User: The target is a bacterial PIN domain-containing protein, and the binder is a nanobody. Where do they meet?

Target sequence: MRALLDTHVFLWLQTVPERLGAHLDMLADPQTELLVSAASSWEIAVKYALGRLPLPESPERWTPERIRAIGAQPISIEHGHVLAVAALPRLHRDPFDRVLVAQALVLDATLTTADEVLTRYPARTLLVGGRA

Starting nanobody: QVQLQESGGGLVQPGGSLRLSCAASGFTFRGYGMSWVRQAPGEGREWVSSIYSNEEYTFYAKSVKGRFTIARDNVKNTLYLLMDSLKSDDTAVYYCAKEKDILSREADSWGQGTQVTVSS

Reply: The site combines target helices, including H8, L11, T15, E18, R19 and W62, with a loop from G51 to P56. The nanobody's CDR1 meets target E18 and R19, its CDR2 aromatics cover target T15 and the loop, and its CDR3 sets hydrophobic side chains against target L11 and its neighbours. Numbering runs sequentially along each chain, without an antibody scheme. All structures and binding changes here are computed predictions, not measurements.

User: Are the binder replacements G31I and F59I likely to hurt the interaction?

Reply: Yes, predicted binding is far weaker. Binder F59 originally rests on target P54, L55 and P56, while binder G31 only grazes the target. The candidate has no reliable pose. Isoleucine may cover the loop less well than a flat ring, but either replacement could be responsible.

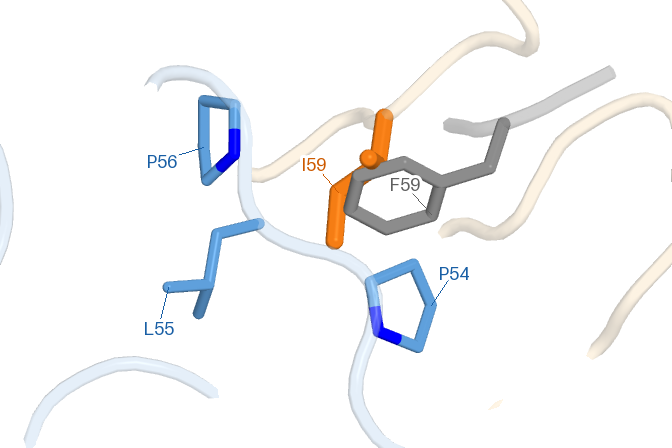
Binder F59I beside target P54, L55 and P56, with the old side chain gray, the new one orange and target residues blue. Throughout, dashed lines are the polar contacts of just the one model drawn; only those that persist from model to model count as bonds in the text.

User: What consequence do R30S and G31R have for binding?

Reply: Binding is predicted to become much weaker. Binder R30 forms a salt bridge with target E18, which serine cannot reproduce. An arginine next door apparently fails to compensate, though the new contacts are too uncertain to tell.

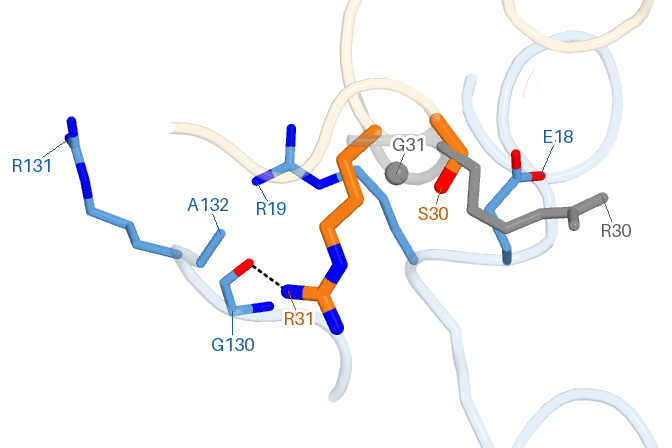
Binder R30S and G31R near target E18, R19 and G130 to A132.

User: What happens if we go with I102T and R105Y?

Reply: Modelled binding drops sharply. Binder I102 lies against target L11, W12 and T15, and binder R105 hydrogen-bonds to the backbone of target G51. No dependable arrangement emerges afterwards. Polar threonine plausibly suits that greasy patch poorly, and tyrosine may not reach the backbone as arginine does.

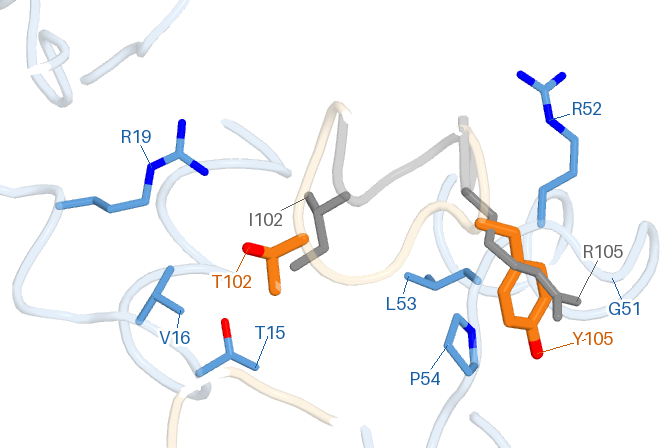
Binder I102T and R105Y with target T15, V16 and G51 to P54.

User: Do E56Y and T58K undermine what the starting design does well?

Reply: No, they build on it, and with better predicted binding this candidate becomes the baseline. Binder E56 has no lasting contact, whereas Y56 lies on target P56, and aromatic rings pair well with proline. Binder S53 also gains a hydrogen bond to the target T15 backbone while leaving target V16. Binder position 58 makes no stable contact either way, so the tyrosine is the likelier, though unproven, contributor.

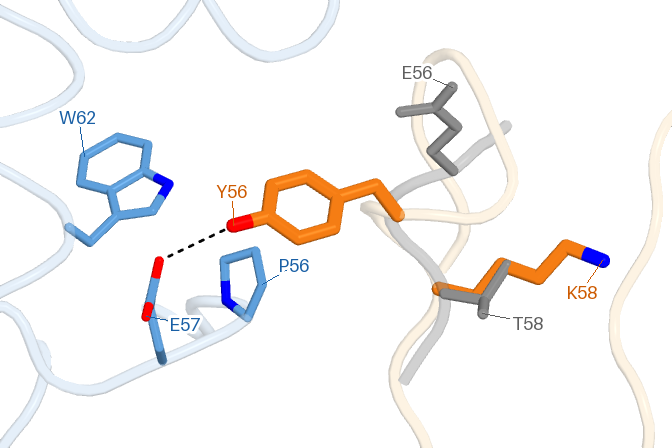
Binder E56Y and T58K near target P56, E57 and W62.

User: Are Y57R and S104V likely to hurt this baseline?

Reply: Yes, they are expected to hurt it badly. Binder Y57 nestles among target Q14, T15, P56 and W62, while binder S104 just brushes target R52. The candidate cannot be placed reliably, but exchanging a well-packed ring for a flexible, charged chain seems the costlier change.

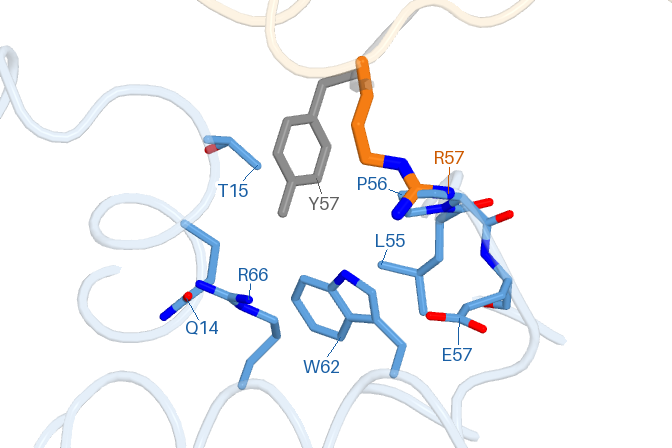
Binder Y57R, laid onto the earlier design's pose, among target Q14, T15, P56 and W62.

User: What do G26E and S53G do to binding?

Reply: Predicted binding becomes weaker. Binder G53 keeps the backbone-to-backbone hydrogen bond with target T15 but lacks the additional bond from serine's hydroxyl, and binder Y52 loses touch with target V16. Binder position 26 has no steady contact in either form, which points tentatively to the lost serine.

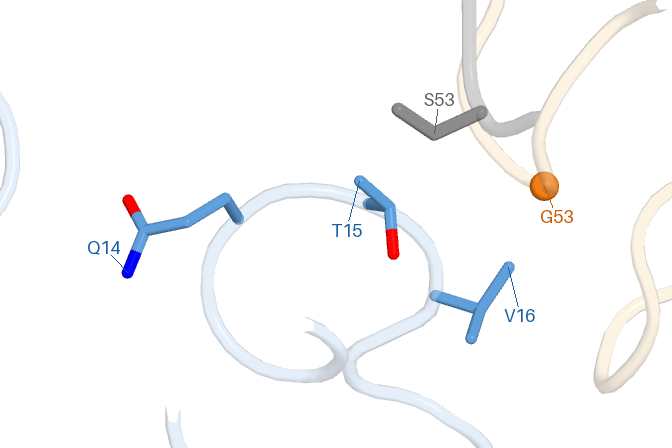
Binder S53G beside target Q14, T15 and V16.

User: What happens with G31I and K100H?

Reply: Computed binding gets far weaker. Binder I31 now leans on target E18, but binder R30 stops doing so, and binder D101 no longer rests against target H8. Binder H100 loses the lysine's faint contact with target R19. Isoleucine may displace a useful neighbour, so a new contact need not be a net gain.

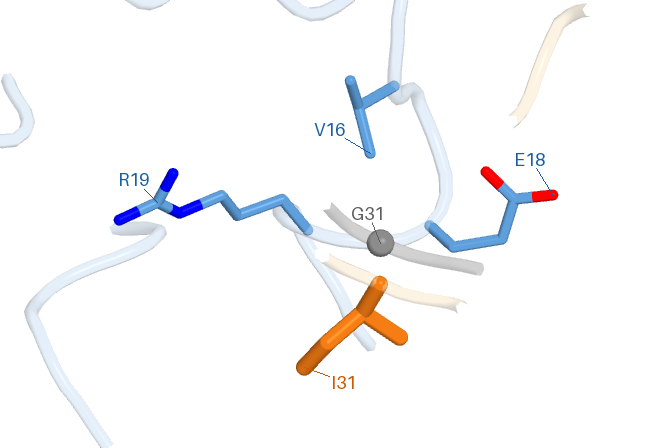
Binder G31I beside target V16, E18 and R19.

User: Do R30I and L103V undermine the baseline?

Reply: No, the candidate keeps pace in predicted binding, though it is not carried forward. Binder I30 touches target E18, as the arginine does. Binder L103 reaches target T7, H8, L11, E43 and K47, whereas the shorter valine retains only H8 and K47. The contacts do not explain why that loss costs so little.

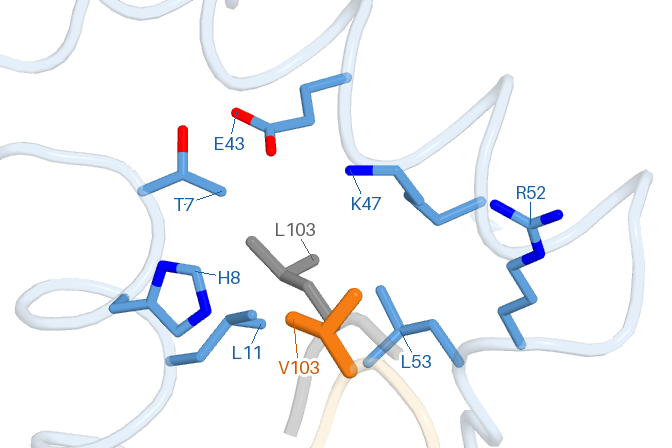
Binder L103V among target T7, H8, L11, E43 and K47.

User: Is pairing Y57F with R105W likely to hurt?

Reply: Yes, the predicted loss is large, with no trustworthy pose. Binder Y57 gives up its hydroxyl beside target W62. Binder R105, which lies along target R52 and P54 in the baseline, becomes a bulky, rigid ring that may fit the loop poorly.

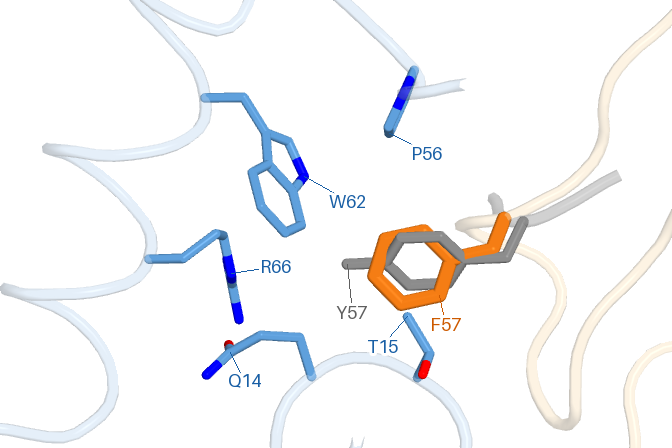
Binder Y57F with target Q14, T15, P56, W62 and R66.

User: What consequence do G31R and R105A have?

Reply: Binding is expected to become much weaker. Alanine is probably too short to replace binder R105 against target R52 and P54, while binder position 31 gains bulk near target E18 and R19. With the bound arrangement uncertain, their effects cannot be separated.

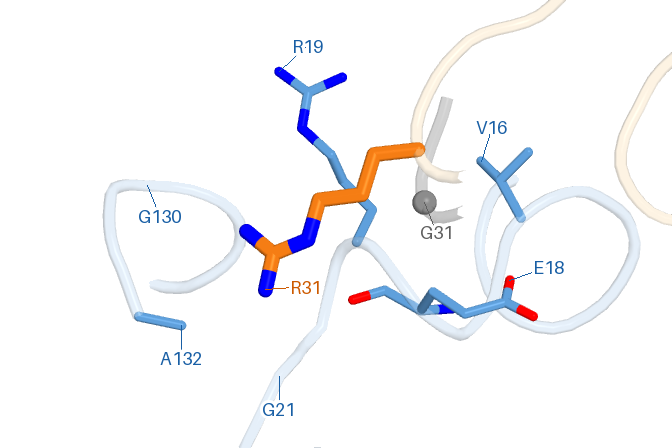
Binder G31R near target V16, E18, R19 and G130.

User: What happens if we choose Y57F and K100E?

Reply: Predicted binding falls steeply. Binder F57 keeps target Q14, T15 and W62 but trades target P56 for R66. Binder E100 forms salt bridges with target R19 and R131 and a backbone hydrogen bond to that R19, which lysine only skims. Those gains look favorable, so the contacts explain the result poorly, although the missing hydroxyl and proline contact may matter.

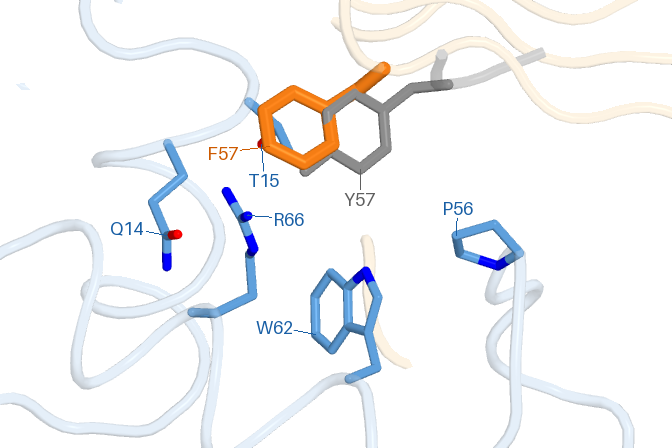
Binder Y57F among target Q14, T15, P56, W62 and R66.

User: Do Y57D and L103W undermine the baseline?

Reply: Yes, severely, according to the prediction, and no clear pose remains. Aspartate lacks the broad face that binder Y57 offers target P56 and W62. Tryptophan may also be too large for the space binder L103 fills between target H8, L11 and K47.

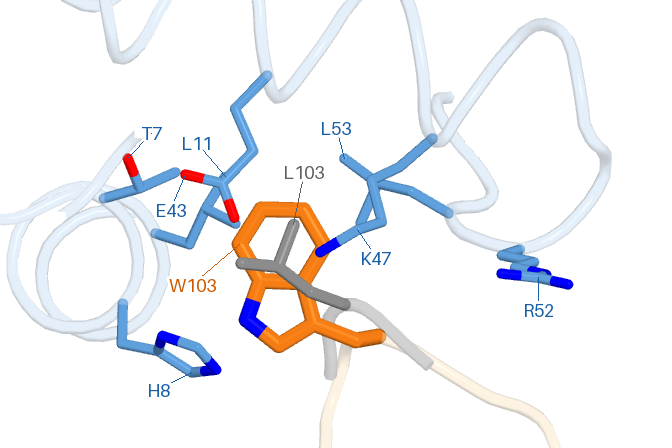
Binder L103W among target T7, H8, L11, E43 and K47.

User: Would Y52W and R105Y hurt the interaction?

Reply: Yes, modelled binding is far weaker. Binder Y52 covers target T15 and V16, and binder R105 flanks target R52 and P54. Where the new rings sit is unresolved. Crowding by tryptophan is possible, as is a cost from losing the arginine.

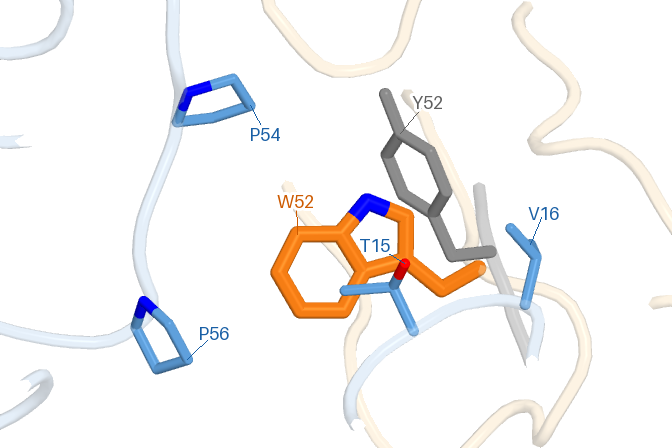
Binder Y52W near target T15, V16, P54 and P56.

User: What effect do Y56G and Y57F have?

Reply: Predicted binding becomes much weaker. Both binder tyrosines touch target P56 in the baseline, and the candidate has no settled placement. Removing one ring and the other's hydroxyl plausibly loosens this patch, and glycine may make CDR2 floppier.

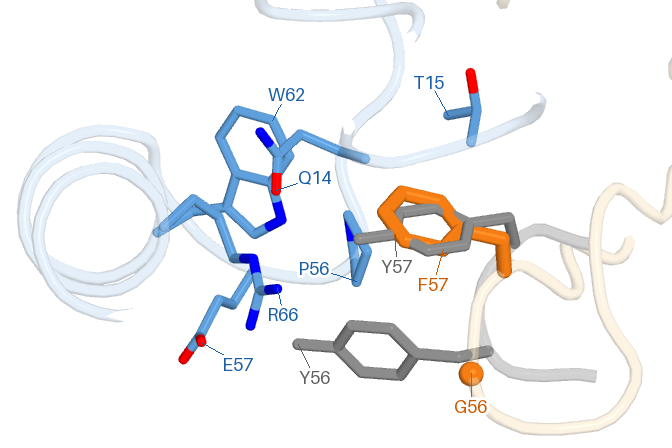
Binder Y56G and Y57F with target T15, P56, E57 and W62.

User: What happens to binding with R30S and Y57W?

Reply: It is predicted to weaken greatly, leaving the new contacts unclear. Serine shortens the binder side chain that meets target E18, and tryptophan may not fit where binder Y57 sits between target T15, P56 and W62. Being aromatic may not be enough there.

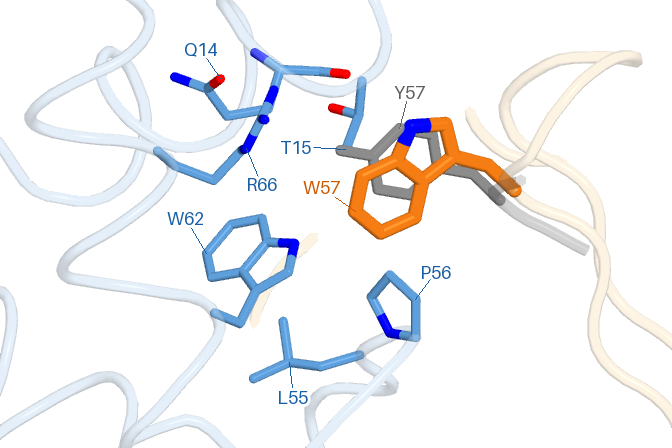
Binder Y57W among target Q14, T15, P56 and W62.

User: Do I102M and L103G undermine the baseline?

Reply: Yes, computed binding is far worse. Binder I102 and L103 together cover the target helix around H8, L11 and W12. No convincing pose forms, perhaps because glycine leaves a hydrophobic gap that flexible methionine cannot fill.

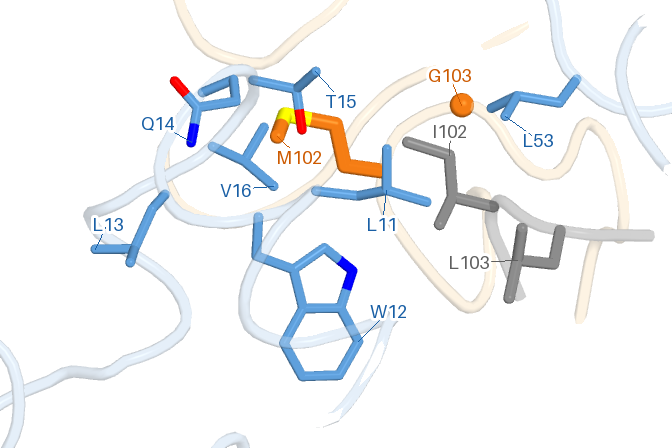
Binder I102M and L103G, laid onto the earlier design's pose, near target L11, W12 and T15.

User: Are T28E and G31R likely to hurt?

Reply: No, they are predicted to help, and this candidate becomes the baseline. Binder E28 settles against target A132, which threonine hardly reaches. Unlike glycine, binder R31 lies along target E18 and R19 and hydrogen-bonds to their backbones and that of target G130. These gains seem to outweigh the like charge of target R19 and the lost packing of binder D101 on target H8. G31R also appears in two much poorer candidates, so its accompanying changes evidently matter.

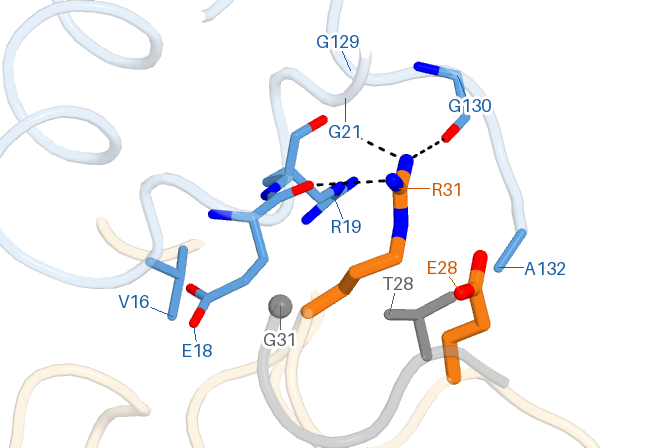
Binder T28E and G31R with target E18, R19, G130 and A132.

User: What consequence do R31G and E55P have?

Reply: Predicted binding becomes stronger, and both are kept. Binder position 31 gives up its hydrogen bonds and again only grazes target V16, E18 and R19, while binder D101 regains its packing on target H8. Binder position 55 has no lasting contact before or after. Proline might stiffen CDR2, or removing arginine might ease repulsion, but neither effect is isolated.

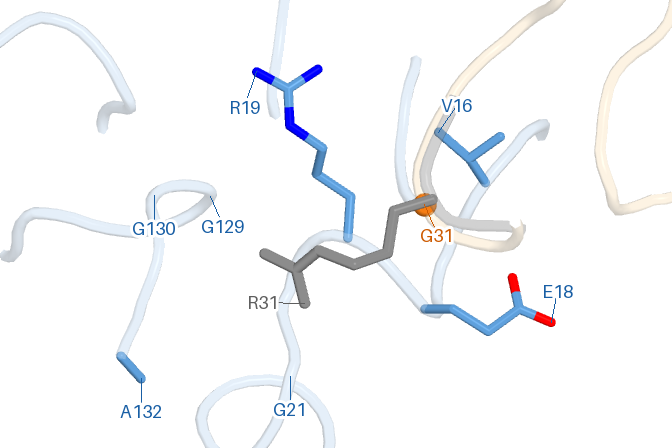
Binder R31G near target V16, E18, R19 and G130.

User: Which design is best overall?

Reply: This last candidate, which carries T28E, E55P, E56Y and T58K. Its predicted binding is far better than the starting nanobody's, and its interface is modelled with confidence.

Final sequence: QVQLQESGGGLVQPGGSLRLSCAASGFEFRGYGMSWVRQAPGEGREWVSSIYSNPYYKFYAKSVKGRFTIARDNVKNTLYLLMDSLKSDDTAVYYCAKEKDILSREADSWGQGTQVTVSS

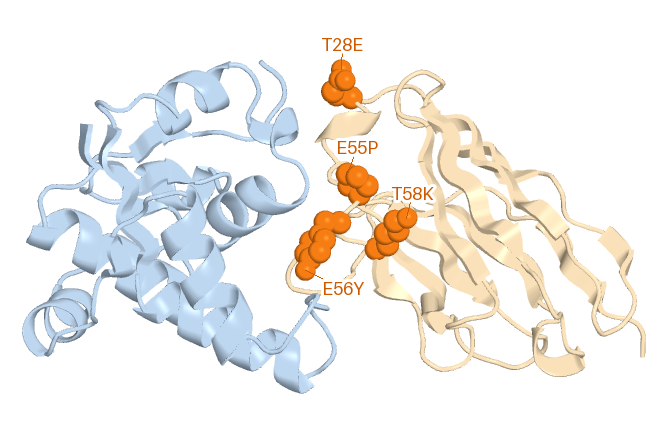
The whole final complex, with the target pale blue, the binder pale orange and side chains that differ from the start as orange spheres.

User: What does this target want from a binder?

Reply: The predictions favor an aromatic CDR2: binder Y52 on target T15 and V16, and binder Y56, Y57 and F59 around target P56, with binder Y57 also hydrogen-bonding to target W62. The small, polar binder residues S53 and N54 bond to the target backbone at T15. In CDR3, they favor medium-sized aliphatic side chains at binder 102 and 103 against the target helix, binder D101 at target H8, and binder R105 reaching the target G51 backbone. In CDR1, binder R30 and Y32 meet target E18 and R19, with isoleucine apparently tolerated at binder 30 and glycine sufficient at 31.

The predictions disfavor candidates that replace binder Y57, I102 or R105, or that put serine at 30, isoleucine at 31, glycine at 53, or glycine or tryptophan at 103. Because the replacements come in pairs, each warning is an inference. The favored approach is to preserve the core and vary rim positions that start with little or no contact.